User: The target is a bacterial S58 peptidase. Its site combines a helical face with neighbouring strands and loops, and the binder is a helical minibinder of 90 residues.

Target sequence: MTNKFLIGHAQDETKGTGVTVILSPEGAVGGVSIRGAAPGTRETDLLRPMNSVQKANAIILSGGSAFGLEASCGVMDYLHEKNIGYQAGKHRVPIVAGAVLFDLDYKEFAFPDKALGYQACQSAIPNNTLHGNIGAGTGATIGKLLGPSSSSKGGLGVSTIRLDNGVEITAVIAVNAFGDIYNEKNEWIAGIQHPEKKTAKELLLAGTHTDMSGQNTTIGCILTNAALTKEQTNKLADIAHDGLALAINPVHTAFDGDTIFALASGELESNFLALSTACVEVVRRAIVQSVS

Starting binder: SELLRMINELIEIVEEELRAGNPNVHELRSSLRTLRRLKREVEDGTANPFMTAIEIFMVAGGLLLMGPEPSAPRIMDVYVAAWEVIKRTS

This is the structural model for those sequences.
């Protein structure tokens, strides 16, 4: 497996927030897809890259809503100190993109700052399989239809599928979703804490209403050593949302701002249909892991 | 102001891309909503300059990753300028 990607985490467990970084020092072809209508993730939307700037050096997944974007400054400092980035005239500029989730009400009002983003970079290692209440998952919660007192813990999931030609695909997903989490057998495994064991889906179909806008999202990144075009990498990020739909119900609500990035390091030729099939499955597995 | 000029430049670029038929309409419109909010905050005096510069920086970073070649120099200028404001106000 390639060491082209490094995954790092940093958190403040006391205050209940954190950040996850994916570093690609040599650069990787990037893609992004945004689903849902919640305001929080729309503020970090990405656009199709230019011919001369098709690669990213880092993806940041941060708690703290818009405030947590400060952690990106630490990622920039880290990469700049290591002379990593796109040559823009006389400047060498790291290409960093990312998304945030809302955890400001979890434990204390707090958000990742510059130092926490830098620390996450310092902790970054290849093949990092850490998951749970770490990094971007630290303040994440799920099952939020009836408010925070009826919600349960979300988290960070990391899962990998290896194809037969050495192509690999990894999902790094922070799950701060409105809905409940279901396993591969379509069984409820985590979510709303209702006294009669009712699910978010059951309550919504029975007419329950909520006003939870701007507090939910699932954010993540797909990593692969496959050689993909820019269009294929964007398509892979878009396909990844099918994995969310398999594990989260309801998913992509008006209260969610789900954002998935994809990075392709370009080392191996791939069967895109097989890769996209594995993408959906690895995302589903990562989401189930995040709450287990 | 310096922040307002950056925001207006990015708004112009996004509007040009939408008129040119860029297929990433949802992503472009989402960026435009963010930029218009930041513009209102700067104009009405409620903006935090440090946080606004960070948001401009992240929008520009996304545009660099996804924008068309003719716009790259303009977007890069904003990306670098926003980073300089961040360093100056941090």
């Amino acid at each position: 497996m390639t060491n082209k990607f490094l995954i790092g985490h940093a958190q403040d467990e006391t205050k209940g927030t954190g950040v996850t970084v994916i570093l690609s020092p040599e650069g990787a072809v990037g893609g992004v897809s945004i689903r849902g209508a919640a305001p929080g993730t729309r503020e970090t939307d990405l656009l199709r890259p230019m011919n001369s700037v098709q690669k990213a050096n880092a993806i940041i997944l941060s708690g703290g809503s818009a405030f947590g974007l400060e952690a990106s400054c630490g990622v920039m400092d880290y990469l700049h100190e290591k002379n990593i980035g796109y040559q823009a005239g006389k400047h060498r500029v790291p290409i960093v993109a990312g998304a945030v989730l809302f955890d400001l009400d979890y434990k204390e009002f707090a958000f990742p700052d510059k130092a926490l983003g830098y620390q996450a970079c310092q902790s970054a290692i290849p093949n990092n399989t850490l998951h749970g209440n770490i990094g971007a998952g630290t303040g994440a919660t799920i099952g939020k239809l009836l408010g925070p007192s009826s919600s349960s813990k979300g988290g960070l999931g990391v899962s990998t599928i290896r194809l037969d030609n050495g192509v690999e695909i990894t999902a790094v997903i922070a799950v701060n979703a409105f809905g409940d989490i279901y396993n591969e057998k379509n069984e409820w495994i985590a979510g709303i804490q209702h006294p009669e064991k009712k699910t978010a889906k059951e309550l919504l179909l029975a007419g329950t209403h909520t006003d939870m806008s701007g507090q939910n999202t699932t954010i993540g990144c797909i990593l692969t050593n496959a050689a993909l075009t820019k269009e294929q990498t964007n398509k892979l990020a878009d396909i990844a949302h099918d994995g969310l739909a398999l594990a989260i119900n309801p998913v992509h609500t008006a209260f969610d701002g789900d954002t998935i990035f994809a990075l392709a390091s370009g080392e191996l030729e791939s069967n895109f249909l097989a890769l996209s099939t594995a993408c959906v499955e690895v995302v589903r597995r990562a989401i189930v892991q995040s709450v287990s | 102001s310096e922040l307002l000029r950056m925001i207006n430049e990015l708004i112009e670029i996004v509007e040009e891309e939408l008129r040119a038929g860029n297929p990433n309409v949802h992503e472009l419109r989402s960026s435009l909503r963010t930029l218009r909010r930041l513009k209102r905050e700067v104009e009405d005096g409620t903006a935090n300059p440090f946080m606004t510069a960070i948001e401009i920086f992240m929008v520009a970073g996304g545009l660099l990753l996804m924008g068309p070649e003719p716009s790259a120099p303009r977007i890069m200028d904003v990306y670098v300028a926003a980073w300089e404001v961040i360093k100056r106000t941090s």

Expert: All structures and binding effects here are predictions, with no experiment behind them. Binder helix 3 lies against target Leu69, Cys73 and Ala97, while helix 4 reaches target Tyr86 and Val93. Each step makes substitutions in the parent, meaning the best binder so far.

User: What does I54S/M58F do?

Expert: In helix 3, Ile54 rests on target Leu69, Glu70 and Cys73, and Met58 on Leu69, Ala97 and Gly98. The variant ranks lower. The binder shifts, with Ser54 keeping only target Leu69 and Phe58 trading target Ala97 for Ser72. Lost nonpolar coverage may be the cost.

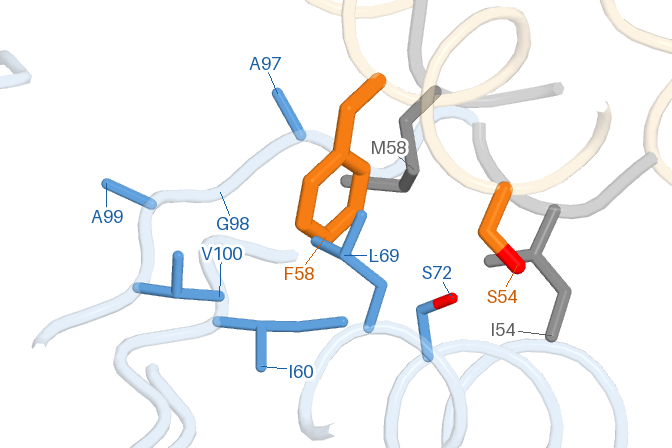
I54S/M58F near target Leu69, Ser72 and Gly98, with old side chains gray, new ones orange and target residues blue. The close-ups each come from a single predicted structure, whose polar contacts are dashed; the text goes by what most predictions agree on, which may be fewer bonds.

User: And I54L/G67L?

Expert: Ile54 covers that same helical patch, and loop residue Gly67 grazes target Met50. The calculation strongly disfavors the pair and finds no reliable placement. Altered branching or lost loop flexibility could be responsible.

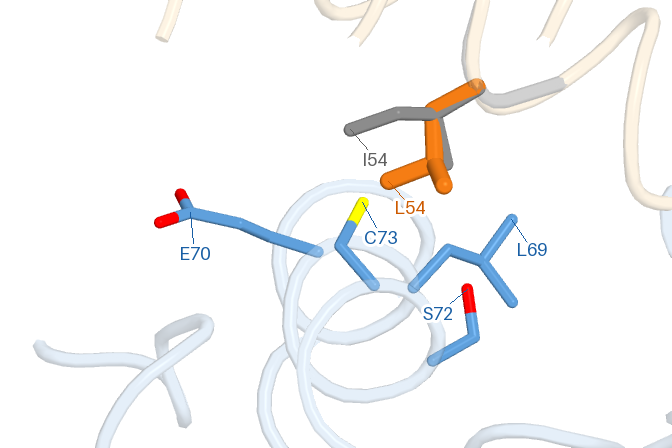
I54L overlaid on the parent's pose, near target Leu69, Glu70 and Cys73.

User: What about L65R/A72I?

Expert: Leu65, late in helix 3, lightly meets target Ala56, Ala97 and Lys230, among others; Ala72 in helix 4 skims target Ser52. This ranks far lower, with no dependable pose. Arginine may be unsuited to a partly nonpolar site beside a lysine.

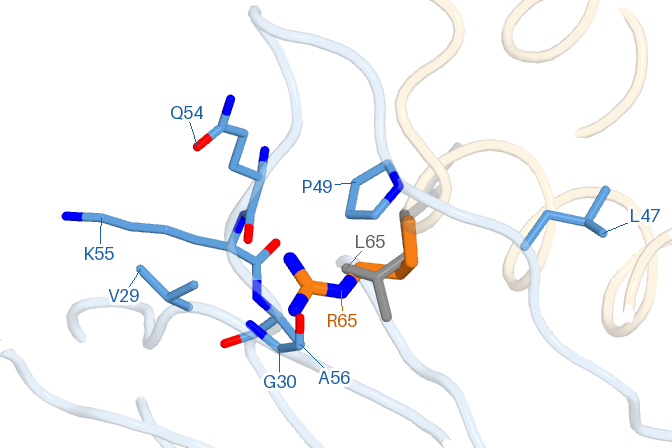
L65R overlaid on the parent's pose, near target Gly30, Leu47 and Ala56.

User: How does M58G/P70M fare?

Expert: Met58 spans target Leu69, Ala97 and Gly98, while Pro70, early in helix 4, brushes target Met50. A much weaker binder is expected, and its placement is uncertain. Glycine removes a packing side chain and may loosen the helix.

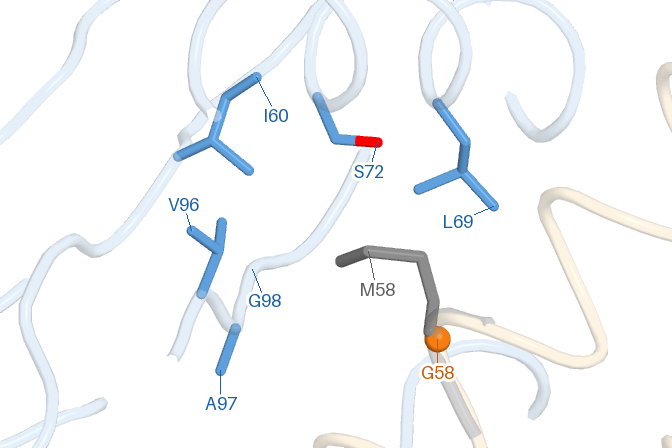
M58G on the parent's pose, near target Leu69, Ala97 and Gly98.

User: And N22F/E55Y?

Expert: Loop residue Asn22 has no lasting contact, and Glu55 in helix 3 grazes target Ala66 and Leu69. The pair is heavily disfavored by the calculation. No trustworthy complex emerges to explain why.

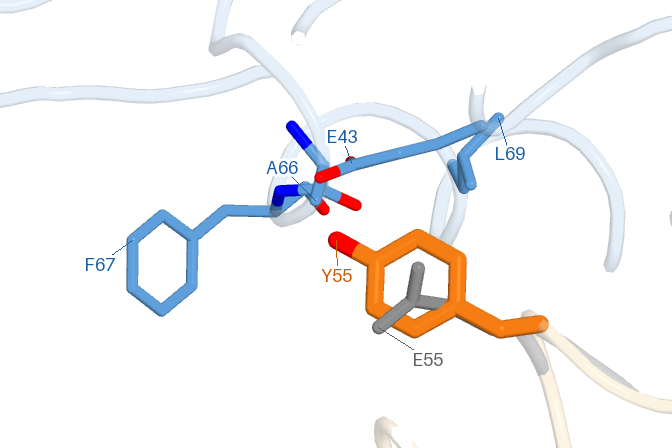
E55Y on the parent's pose, near target Ala66, Phe67 and Leu69.

User: What happens with R37P/E55K?

Expert: Arg37 in helix 2 has no regular target partner, and Glu55 has only those light contacts. Affinity is expected to fall sharply. The pose is unresolved, though proline could disrupt the helix whatever lysine does.

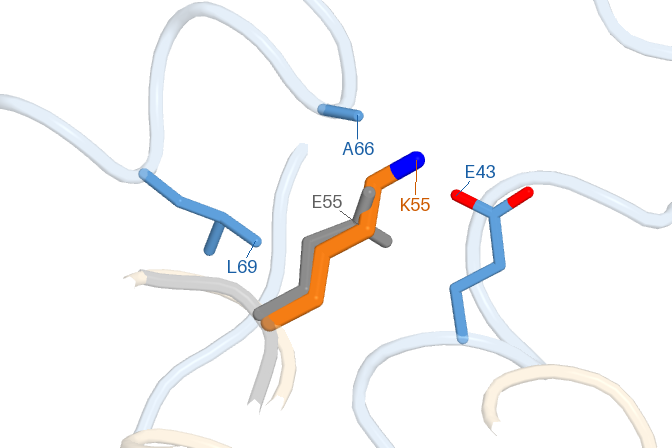
E55K on the parent's pose, near target Glu43, Ala66 and Leu69.

User: And E55R/M66Q?

Expert: Alongside Glu55, this replaces Met66, which leans on target Arg48 from the end of helix 3. It ranks far lower and cannot be placed reliably. Glu55 may matter more than its contacts suggest, but none of these steps changes it alone.

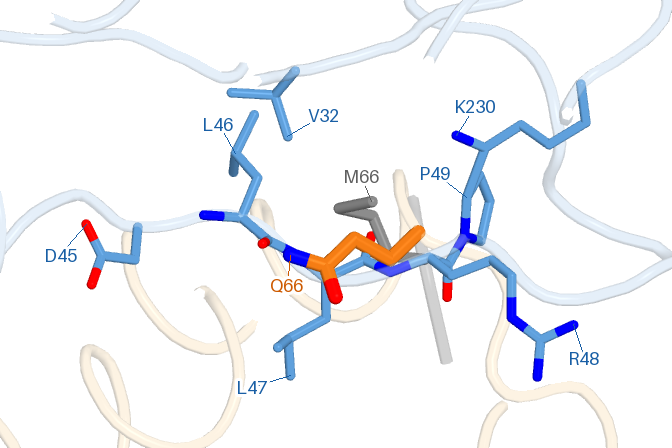
M66Q on the parent's pose, near target Asp45, Arg48 and Lys230.

User: What of E27N/L63M?

Expert: Glu27 in helix 2 skims target Val32, Ser33, Ile34 and Asp45; Leu63 in helix 3 brushes target Met50. The modelled interaction gets much weaker. Without a credible pose, the cause stays open.

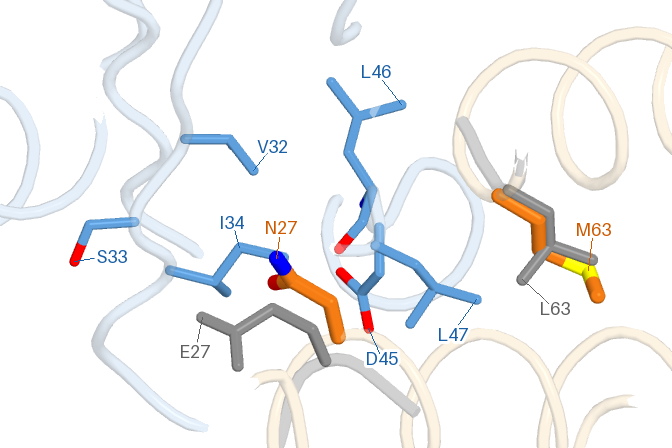
E27N/L63M on the parent's pose, near target Ser33, Ile34 and Asp45.

User: How about F50H/L65M?

Expert: Phe50 in helix 3 lies against target Glu70, and Leu65 sits loosely near target Ala56 and Ala97. This ranks higher and becomes the parent. In a shifted pose, His50 hydrogen-bonds to Glu70, and Met65 nestles against target Gly30, Gly31, Ala56, Ile59 and Ala97. The backbones of binder Met65 and Met66 hydrogen-bond to target Lys230 and Asn234, respectively. Histidine plausibly suits the carboxylate, and flexible methionine the small strand residues, but their contributions cannot be separated.

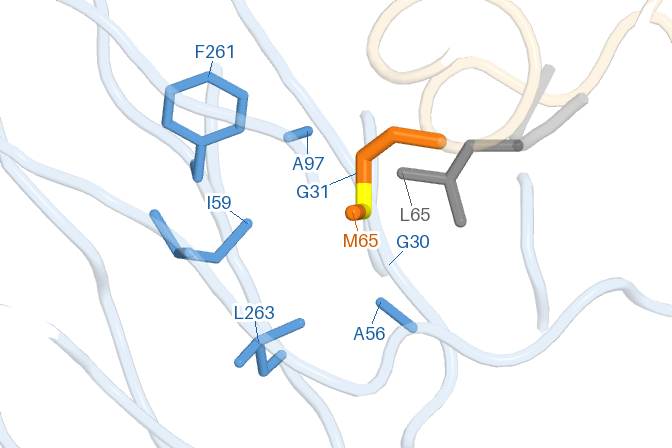
L65M near target Gly30, Gly31, Ala56, Ile59 and Ala97.

User: What does E17L/M65W do from there?

Expert: Glu17 in helix 1 forms a salt bridge with target Arg48, and Met65 occupies the strand pocket. The pair is expected to reduce affinity greatly. The bridge and the bond to target Asn234 vanish as the binder shifts. Trp65 meets target Arg48, Pro49 and Met50 but misses Ile59 and Ala97, suggesting it is too bulky for the pocket.

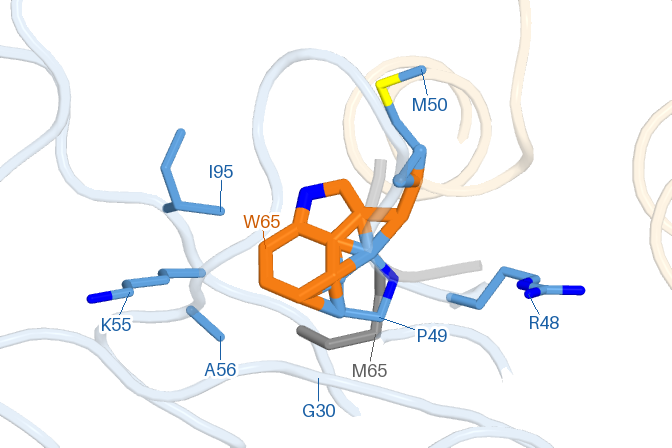
M65W near target Gly30, Arg48, Pro49 and Met50.

User: And M58K/E69R?

Expert: Met58 now contacts target Leu69, Ser72, Ala97 and Gly98. Binder Glu69 in helix 4 lightly meets target Arg48, Lys230 and nearby loop residues. The variant ranks far lower, with no settled pose. Burying lysine, or putting arginine near positive charges, could each be costly.

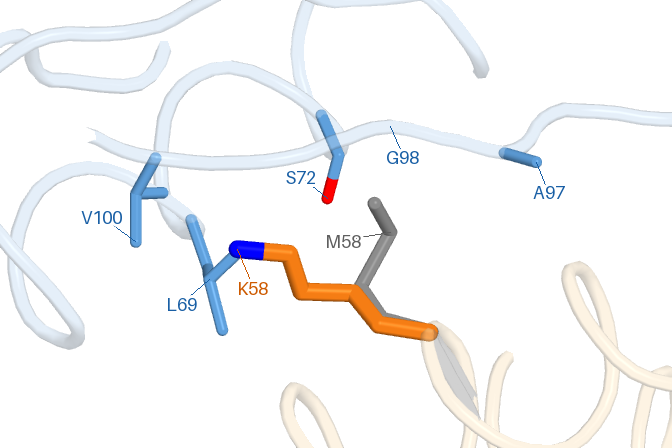
M58K on the parent's pose, near target Leu69, Ser72 and Ala97.

User: What about E17Q/Y79N?

Expert: Glu17 pairs with target Arg48. Tyr79 in helix 4 lies along target Val93, Pro94 and Ile95, hydrogen-bonding to the backbone of Pro94 and Val96. The calculation strongly disfavors this step. The salt bridge goes and Asn79 merely grazes Val93, probably being too short to reach that backbone.

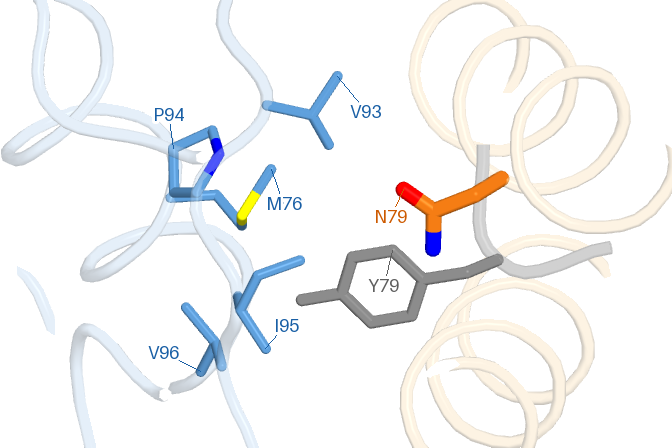
Y79N near target Val93, Pro94, Ile95 and Val96.

User: And R33N/A72K?

Expert: Arg33 in helix 2 brushes target Ala38, and Ala72 now skims target Gln54. A weaker binder is expected. The pose shifts, Asn33 has no persistent partner, and Lys72 only grazes target Ser52, Val53 and Gln54. Such faint contacts do not explain the drop.

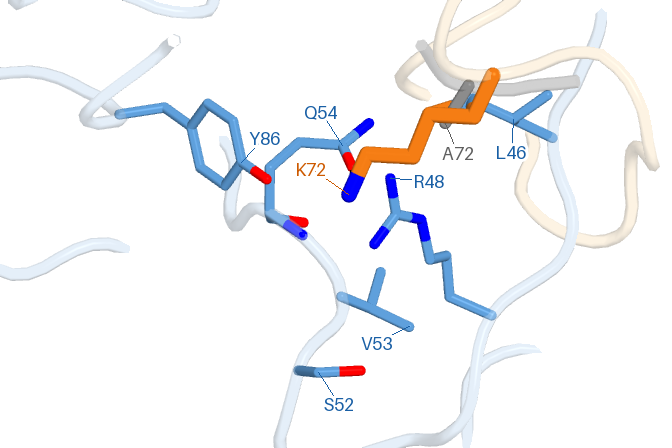
A72K near target Ser52, Val53 and Gln54.

User: How does M58I/M65A fare?

Expert: Both methionines contact target Ala97, with Met58 also covering target Leu69 and Met65 filling the pocket. The modelled interaction weakens greatly. Both replacements make only glancing contact, the binder moves, and its Glu27 loses target Ser33 and Ile34. The shorter side chains probably lack the reach.

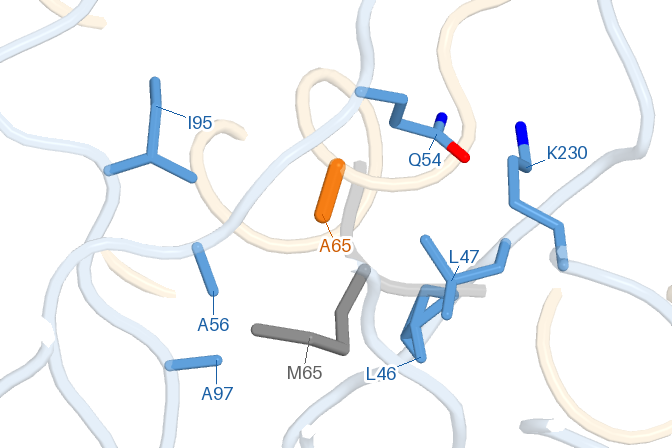
M65A near target Leu47, Gln54, Ala97 and Lys230.

User: What of I54Y/F57H?

Expert: Ile54 covers target Leu69, Glu70 and Cys73; Phe57, a turn along, rests on target Met76. This ranks far lower. The new residues keep the same partners, so the contacts give no explanation, though tyrosine's bulk or histidine's polarity might fit poorly.

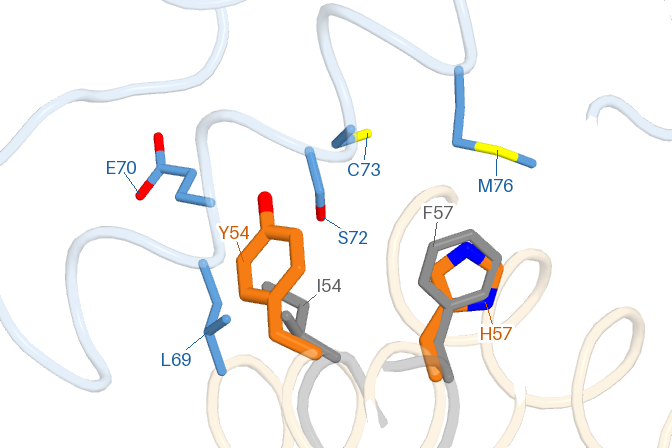
I54Y/F57H near target Leu69, Glu70, Cys73 and Met76.

User: And F57L/G61A?

Expert: Phe57 meets target Met76, while Gly61 in helix 3 only skims target Val96 and Ala97. The pair is expected to enhance affinity and is carried forward. Ala61 sits against Ala97, while Leu57 just brushes target Met76 and binder Met58 loses target Gly98. Alanine may fill a small gap and steady the helix, though neither substitution is isolated.

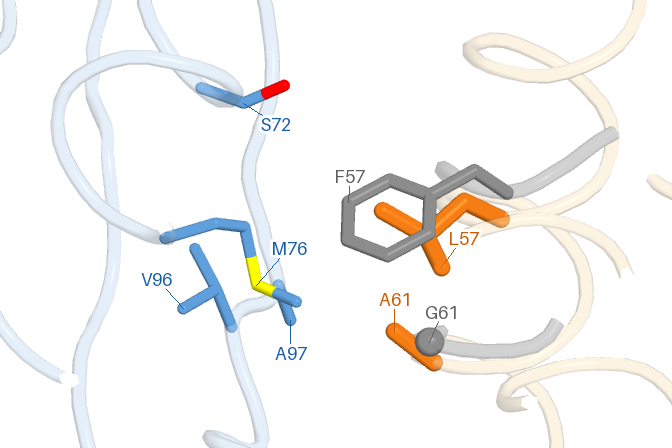
F57L/G61A near target Met76, Val96 and Ala97.

User: What does P70E/M76F do?

Expert: In helix 4, Pro70 now rests on target Pro49, and the binder's own Met76 on target Tyr86 and Ile95. The variant ranks lower. Binder Glu70 makes no lasting contact, while Phe76 keeps both partners and adds target Val53, Ala88 and Val93. Losing proline may outweigh those additions, or the ring may crowd the site.

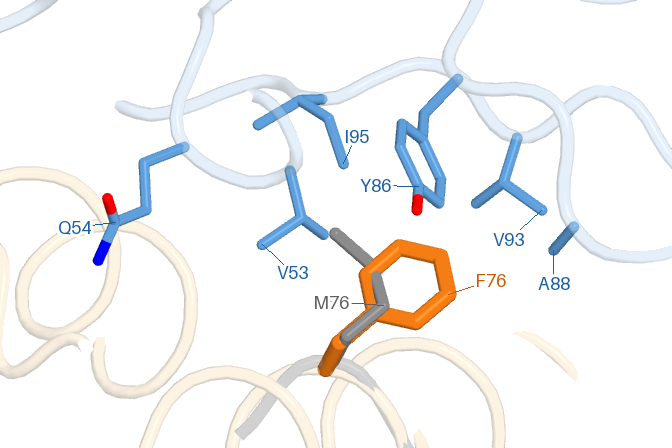
M76F near target Val53, Tyr86, Val93 and Ile95.

User: Which design is best overall?

Expert: The one carrying F50H/F57L/G61A/L65M, which ranks far higher than the start and has a confidently predicted interface.

Its sequence: SELLRMINELIEIVEEELRAGNPNVHELRSSLRTLRRLKREVEDGTANPHMTAIEILMVAAGLLMMGPEPSAPRIMDVYVAAWEVIKRTS

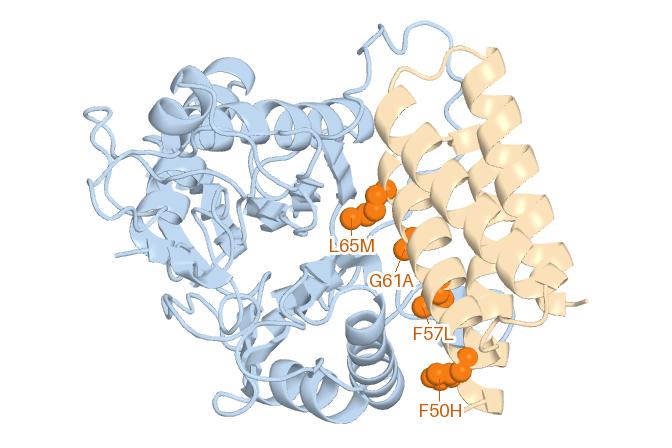
The whole complex, with the target pale blue, the binder pale orange and side chains differing from the start as orange spheres.

User: What does this target want from a binder?

Expert: The predictions favor a closely fitted, mostly nonpolar helix 3: Ile54 on target Leu69 and Cys73, Met58 and little Ala61 against target Ala97, and flexible Met65 reaching target Gly30 and Gly31. Hydrogen bonds secure both ends, from His50 to target Glu70 and from the backbone of binder positions 64 to 66 to target Lys230 and Asn234.

In helix 4, they favor keeping Pro70 against target Pro49, and aromatic Tyr79 and Trp83 over target Met76, Val93 and Pro94, with tyrosine also bonding to the backbone. From helix 2, polar His26 and Glu27 bond to the backbone of target Ile34.

Because substitutions come in pairs, the cautions are tentative. The calculation disfavors variants that replace binder Ile54, Glu55 or Met58, shorten Tyr79, remove Glu17's charge, or put a charged, tiny or very bulky side chain at position 65.